Interviewer: How does an antibody grip a mostly helical surface where alanine-rich patches sit beside acidic side chains?

Designer: That is the problem on this antibiotic biosynthesis monooxygenase from Ilumatobacter sp. Alanines offer little to wrap around, and burying carboxylates costs hydration. Every structure and binding verdict here comes from computation, with nothing measured experimentally.

Interviewer: The target sequence is: MAADQPIIIIGHIDVDPADRDTVVAATADLQRSTREDEPGCLTYTIAADPADPGRIQIVEMWADAATLEAHFQHPNFAATGAAMRAVQRLGGSAMKYRVDATAQVRGPDGGATATFPEG

The starting Fv, numbered sequentially along each chain, is: VH: DVQLQESGPSLVKPSQTLSLTCSVTGDSVATGIWSWIRKFPGNRLEYMGYVILRDEADYNPSLKSRISITRDTSKNQYYLDLNSVTTEDTATYYCANFYLRYWGQGTLVTVSA VL: DIVLTQSPATLSVTPGNSVSLSCRASQSVYTNLHWYQQKSHESPRLLIKAASKRASGIPSRFSGSGSGTDFTLSINSVETEDFGMYFCQQESPTSFTFGGGTKLEIK

The predicted pose of the binder on its target:
């Protein structure tokens, strides 16, 4: 299959608020390397949620399933896991979404729309 | 610029613990990922492991029962402890960052009676 | 463990000529393969990361290529400062391993 639809990952990890910023900071170089060095990485962010002091938000976009699988075999993924294991995890989840359509949120006239144009 | 410098004894007796220090300048030990590597006589390089925040670490399986890598963020240093050494642990020991871009100068440690 | 086999073990070259050094992995490492130079009495120096990306400060005469199991470091117009050992290195989730090295020496 040429199943080369992008994959989006949206997730979060919950930690003690006292640990959150330290954990996020420890991933900064890993995030940079993932963006720069891993083929197919279109978006990669691990960030503190400003509205929830214990929450780390995770947003990723990969060109296809093959590039995401290669990421799971990369030392950046393993070391990010090590950073998260350094503190007590209180909760979390991550979902993956296969993209079948992409459109700008704002159309040519600058207006926001939830409508996708016909292909 | 990031700079790393190894320090510690050059001679260790068998069965003792080999303990080395890496002093880091130009970056924070607290937020980085820090590695130890060794080079045996005969030019064979071996990755030993790394440490990240809260002393969370990942070790070469061949060393896992004997190795500890830890940090002291107040001194901006991190450490290698290798227990129960034998003459086969004679090597030049390097500290380096996780991506092996910045290396210390290396320190030769000889294990002999 | 993933074994990295470097060839040739020794490569003699006249300065000004170009060379290619080979690294073969026992199983796919995708593009997570890095190249280092080590001169006598010096620490290793990162040359190429992620198979093909030159590290900051590395001259453009160094280039890397390959993916999966077969990787090449190319040095265009070798200079006298380039002689020394060259190592490849891979970082899988289960192990980090180095190749045995190629010695680049003056012909």
């Amino acid at each position: 299959m040429a199943a080369d639809q992008p994959i989006i990952i949206i997730g979060h990890i919950d930690v003690d608020p006292a640990d959150r910023d330290t954990v996020v900071a420890a991933t900064a170089d890993l995030q940079r390397s993932t963006r720069e060095d891993e083929p197919g990485c279109l978006t990669y962010t691990i960030a503190a949620d400003p509205a929830d002091p214990g929450r780390i938000q995770i947003v990723e976009m990969w060109a296809d399933a093959a590039t995401l699988e290669a990421h799971f075999q990369h030392p950046n993924f393993a070391a990010t896991g090590a950073a998260m294991r350094a503190v007590q995890r209180l909760g979390g989840s991550a979902m993956k979404y296969r993209v079948d359509a992409t459109a700008q949120v704002r159309g040519p006239d600058g207006g926001a729309t939830a409508t996708f144009p016909e292909g | 610029d990031v700079q790393l410098q190894e320090s510690g004894p050059s001679l260790v007796k068998p069965s003792q613990t080999l303990s080395l220090t890496c002093s880091v300048t130009g970056d924070s030990v607290a937020t980085g990922i820090w590695s130890w590597i060794r080079k045996f006589p005969g030019n064979r390089l071996e990755y030993m492991g790394y440490v990240i925040l809260r002393d969370e670490a990942d070790y070469n399986p061949s060393l896992k029962s004997r190795i500890s890598i830890t940090r002291d963020t107040s001194k901006n240093q991190y450490y290698l402890d290798l227990n129960s050494v034998t003459t086969e642990d004679t090597a030049t020991y390097y500290c380096a960052n996780f991506y092996l871009r910045y290396w210390g100068q290396g320190t030769l440690v000889t294990v002999s009676a | 463990d993933i074994v990295l086999t470097q060839s040739p073990a020794t490569l003699s070259v006249t300065p000004g000529n170009s060379v290619s050094l080979s690294c073969r992995a026992s199983q796919s490492v995708y593009t997570n393969l890095h190249w280092y130079q080590q001169k006598s009495h010096e620490s290793p120096r990162l040359l190429i990361k992620a198979a093909s990306k030159r590290a900051s400060g590395i001259p453009s005469r160094f280039s890397g290529s390959g993916s999966g199991t077969d990787f090449t470091l190319s040095i265009n117009s070798v200079e006298t400062e380039d002689f020394g050992m060259y190592f490849c290195q891979q970082e899988s989730p289960t192990s980090f391993t180095f190749g045995g090295g190629t010695k680049l020496e003056i012909k």

What happens with heavy-chain I52→D/Y99→F?

Designer: The variant is computed to be strongly unfavorable, with no reliable pose. Originally, I52 lies against target A82 and A83, while Y99 contacts D29 and S33 and hydrogen-bonds to N76. A carboxylate probably suits those alanines poorly, and phenylalanine lacks the hydroxyl, but the effects cannot be separated.

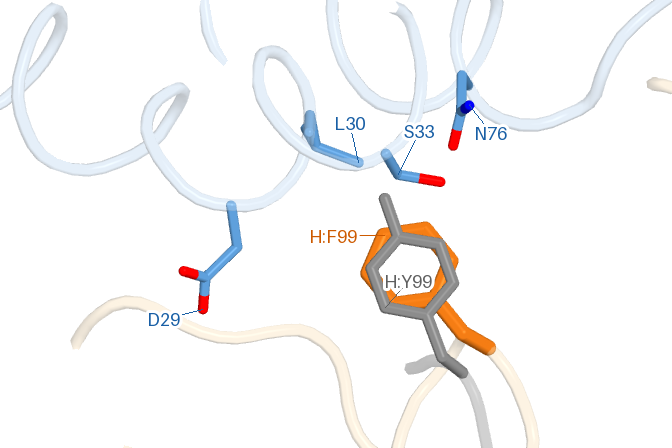
Heavy-chain Y99→F near target D29, L30, S33 and N76, with the old side chain gray, the new orange and target residues blue. In every panel, a dashed line is a polar contact in that particular model; a bond that most other predictions lack is treated as absent in the text.

Interviewer: And heavy-chain I33→F/L53→M?

Designer: This is expected to reduce affinity. F33 adds target A79 to its L30 contact, and M53 adds T22 to V23, A83 and A86. However, heavy-chain R54 loses A86 and E56 loses A82, so the longer side chains may displace their neighbors.

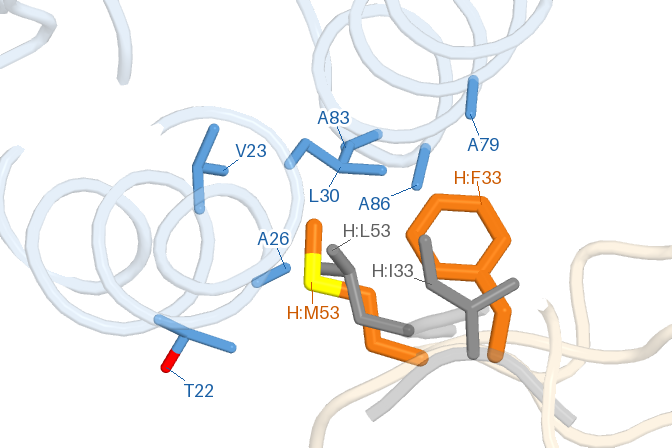
Heavy-chain I33→F/L53→M among target T22, V23, L30, A79, A83 and A86.

Interviewer: What about heavy-chain Y99→S with light-chain N32→R?

Designer: The pair is expected to reduce affinity sharply, and its placement is uncertain. Serine probably cannot match tyrosine's reach, while arginine may crowd target H74 and P75, where N32 sits.

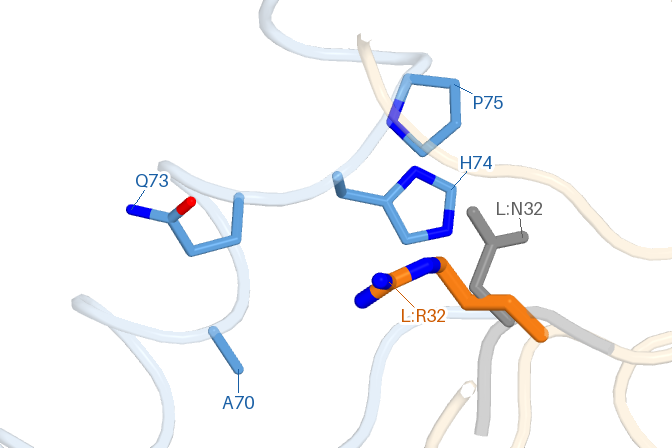
Light-chain N32→R beside target A70, Q73, H74 and P75.

Interviewer: How does heavy-chain T31→A/F98→L fare?

Designer: It is computed to be highly unfavorable, again without a dependable pose. T31 only grazes target A25 and A26, whereas F98 spans L30, P75 and A79. Losing that ring is the likelier cause, though it is not isolated.

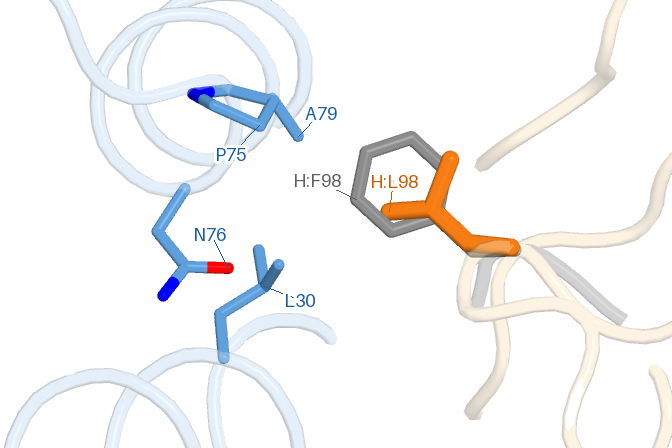
Heavy-chain F98→L with target L30, P75, N76 and A79.

Interviewer: And heavy-chain T31→L/Y50→V?

Designer: The combination is expected to reduce affinity greatly, leaving no trustworthy arrangement. Valine may fall short of target A79, which Y50 touches, and leucine may be too bulky near A25.

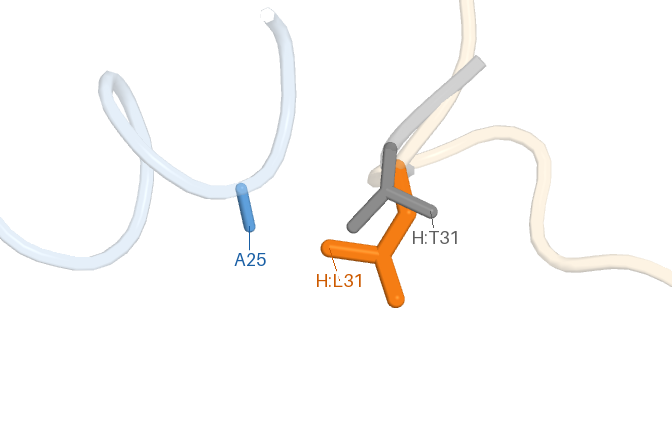
Heavy-chain T31→L near target A25, with the variant overlaid on the earlier pose.

Interviewer: What comes of heavy-chain Y99→L with light-chain E91→F?

Designer: That is computed to be unfavorable. F91 keeps glutamate's contact with target P75, but L99 merely brushes S33 and N76. The lost hydrogen bond to N76 plausibly contributes.

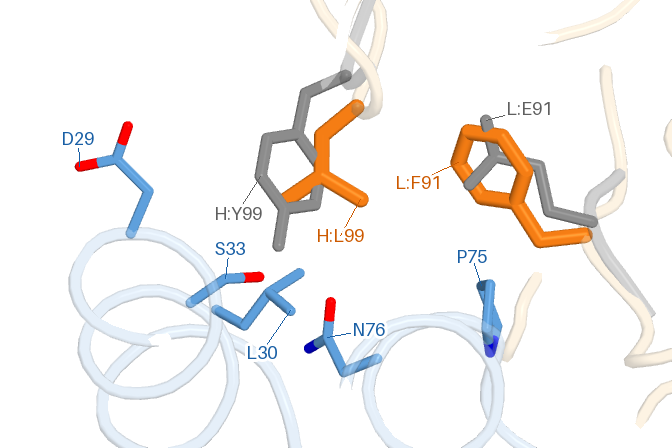
Heavy-chain Y99→L and light-chain E91→F with target D29, L30, S33, P75 and N76.

Interviewer: And heavy-chain I33→V with light-chain P93→A?

Designer: Predicted affinity is essentially unchanged. V33 loosens its contact with target L30, while A93 stays against Q73 and gains a backbone hydrogen bond to it. These effects may cancel, and the starting design remains the baseline.

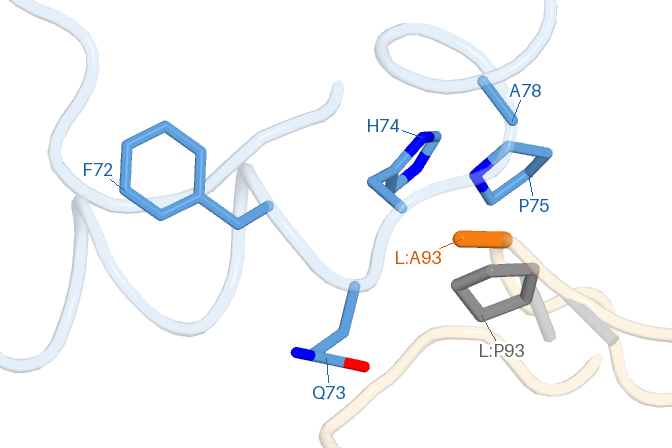
Light-chain P93→A alongside target F72, Q73, H74, P75 and A78.

Interviewer: What about heavy-chain Y99→F with light-chain K49→G?

Designer: Together they are expected to reduce affinity. F99 touches target D29, L30 and S33 but cannot hydrogen-bond to N76. Glycine removes the framework lysine's salt bridges to E36 and D37. Either loss could matter.

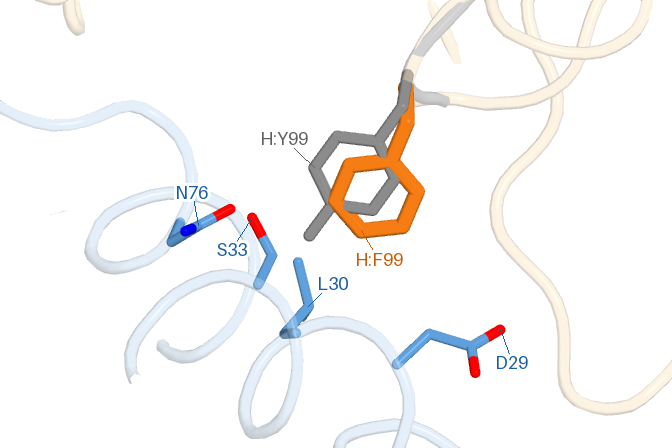
Heavy-chain Y99→F facing target D29, L30, S33 and N76.

Interviewer: And heavy-chain R54→G/Y99→L?

Designer: This is computed to be very unfavorable, and no convincing pose emerges. R54 ordinarily pairs with target D19 and rests on A86. Removing it along with tyrosine's hydrogen bond probably weakens two separate anchors.

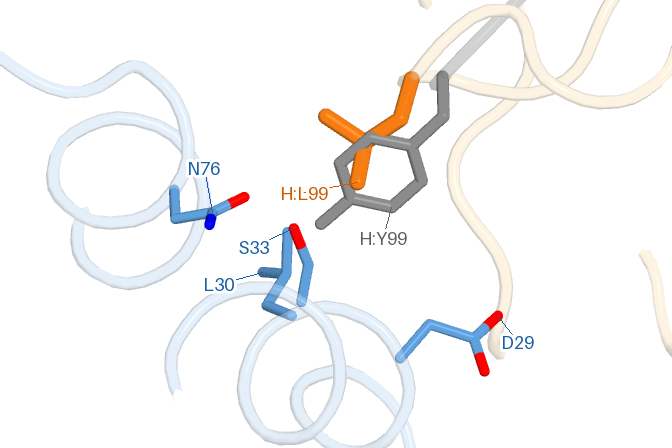
Heavy-chain Y99→L near target D29, L30, S33 and N76.

Interviewer: What happens with heavy-chain I52→L/Y99→H?

Designer: It is expected to enhance affinity, and becomes the baseline. L52 keeps target A82 and A83. H99 trades D29 for L30 and hydrogen-bonds to both S33 and N76. A compact polar ring seems suited to this mixed patch, though leucine may share the credit.

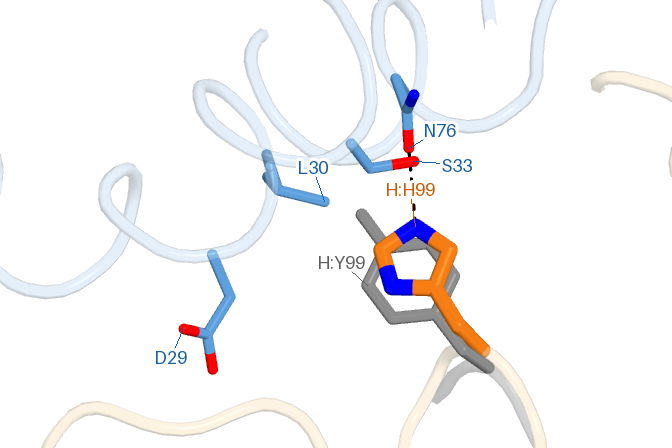
Heavy-chain Y99→H with target D29, L30, S33 and N76.

Interviewer: From there, heavy-chain H99→L/R101→S?

Designer: The change is computed to be strongly unfavorable. L99 touches target D29 and S33 but forms neither hydrogen bond, and heavy-chain F98 loses P75. Position 101 makes no persistent target contact either way, which points toward histidine's loss, although an indirect effect remains possible.

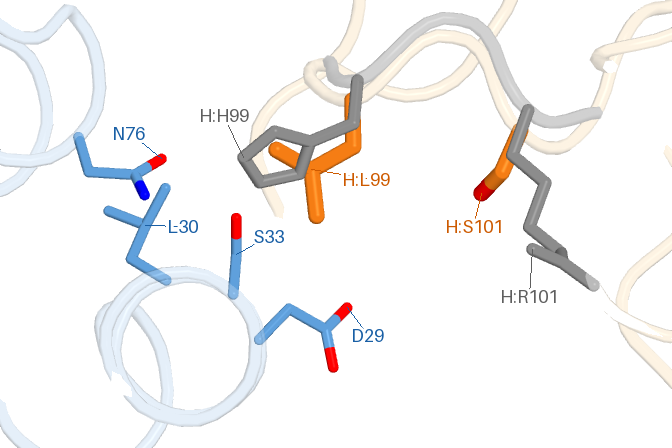
Heavy-chain H99→L beside target D29, L30, S33 and N76.

Interviewer: And heavy-chain E56→I with light-chain E91→M?

Designer: This pair is computed to be favorable and is carried forward. Position 56 still touches target A86, position 91 still touches P75, and light-chain N32 regains contact with P75. E56's initial salt bridge to target R85 is already absent from the baseline. Replacing carboxylates beside nonpolar residues probably lowers the cost of shedding water.

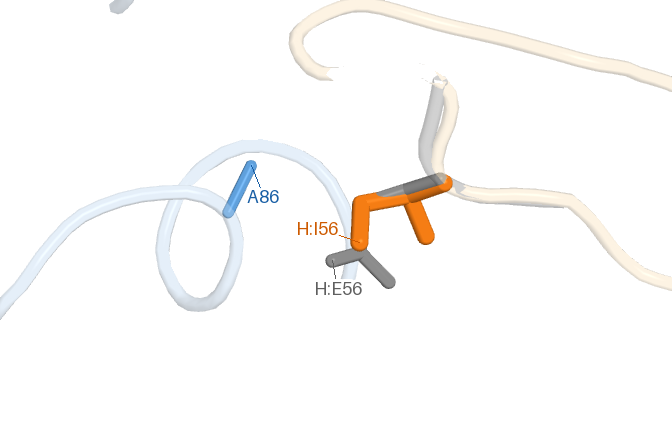
Heavy-chain E56→I next to target A86.

Interviewer: What about heavy-chain Y50→K/L53→Y?

Designer: These are expected to reduce affinity substantially. K50 gives up a light touch on target A79, and Y53 exchanges A83 for A26 while keeping T22, V23 and A86. Those modest shifts do not explain so large a drop.

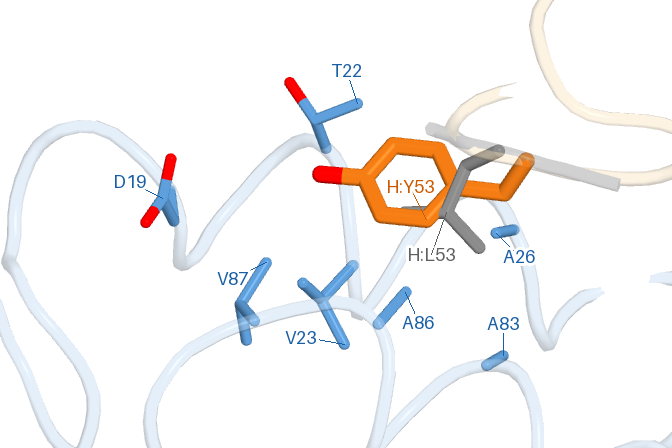
Heavy-chain L53→Y among target D19, T22, V23, A26, A83, A86 and V87.

Interviewer: And heavy-chain T31→V/Y50→S?

Designer: That variant is computed to be unfavorable. V31 touches target A25 as threonine does, but S50 makes no lasting contact and heavy-chain L52 loses A82. The tyrosine may help support its neighbors.

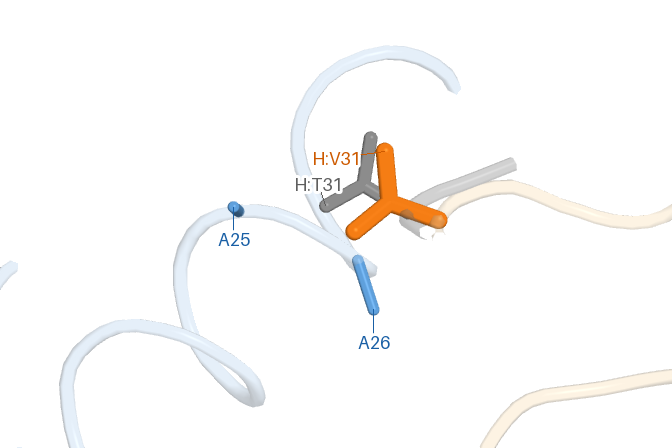
Heavy-chain T31→V near target A25 and A26.

Interviewer: How does light-chain P93→A/F96→R fare?

Designer: It is expected to enhance affinity, giving a new baseline. A93 only skims target Q73 and P75, while R96 keeps phenylalanine's P75 contact. Light-chain M91 and K53 gain hydrogen bonds involving backbone atoms, to H74 and E36 respectively, and heavy-chain Y50 settles against A79. Some other contacts lapse, so the benefit may reflect an overall reseating.

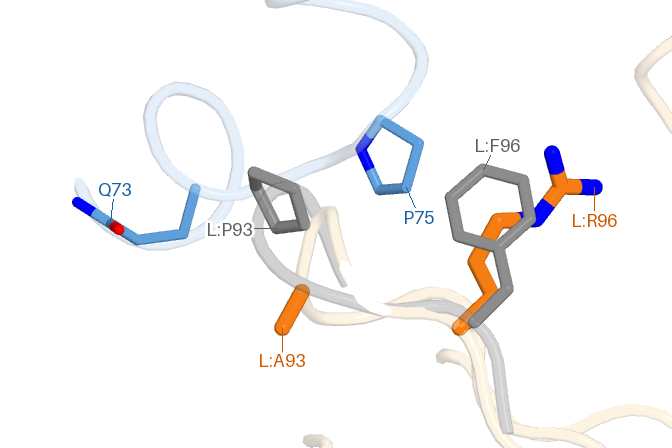
Light-chain P93→A/F96→R with target Q73 and P75, the old binder overlaid on the new pose.

Interviewer: And light-chain N32→Y/A93→R?

Designer: The pair is computed to be unfavorable, so the baseline stands. Y32 presses against target E38, P39, A70 and H74, where asparagine makes only glancing contacts, and R93 stays peripheral. The added contacts leave the decline unexplained.

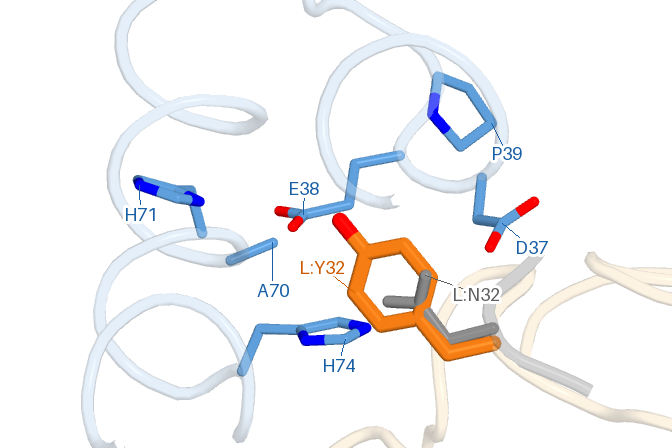
Light-chain N32→Y among target D37, E38, P39, A70, H71 and H74.

Interviewer: Which design comes out best?

Designer: The one with heavy-chain I52→L/E56→I/Y99→H and light-chain E91→M/P93→A/F96→R. It is expected to enhance affinity greatly over the start, and its interface is confidently predicted.

Its sequence is: VH: DVQLQESGPSLVKPSQTLSLTCSVTGDSVATGIWSWIRKFPGNRLEYMGYVLLRDIADYNPSLKSRISITRDTSKNQYYLDLNSVTTEDTATYYCANFHLRYWGQGTLVTVSA VL: DIVLTQSPATLSVTPGNSVSLSCRASQSVYTNLHWYQQKSHESPRLLIKAASKRASGIPSRFSGSGSGTDFTLSINSVETEDFGMYFCQQMSATSRTFGGGTKLEIK

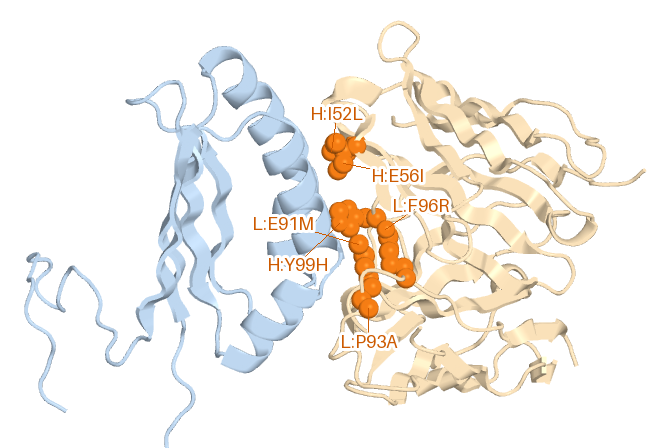
The final complex, with the target pale blue, the binder pale orange and substituted side chains as orange spheres.

Interviewer: What does this target want from a binder?

Designer: The predictions favor aromatic heavy-chain F98 across target L30, P75 and A79, with a hydrogen-bonding ring at 99, best seen with histidine, reaching S33 and N76. They favor heavy-chain Y50 by A79 and aliphatic residues at 52, 53 and 56 over A82, A83 and A86. Around target P75, they favor light-chain M91 and R96 with a small residue at 93. Heavy-chain R54 and light-chain K49 supply positive charge for D19, E36 and D37.

They argue against carboxylates on nonpolar patches, stripping those hydrogen bonds or salt bridges, and extra bulk at heavy-chain 53 or light-chain 32. Because every substitution comes in a pair, each individual preference remains an inference.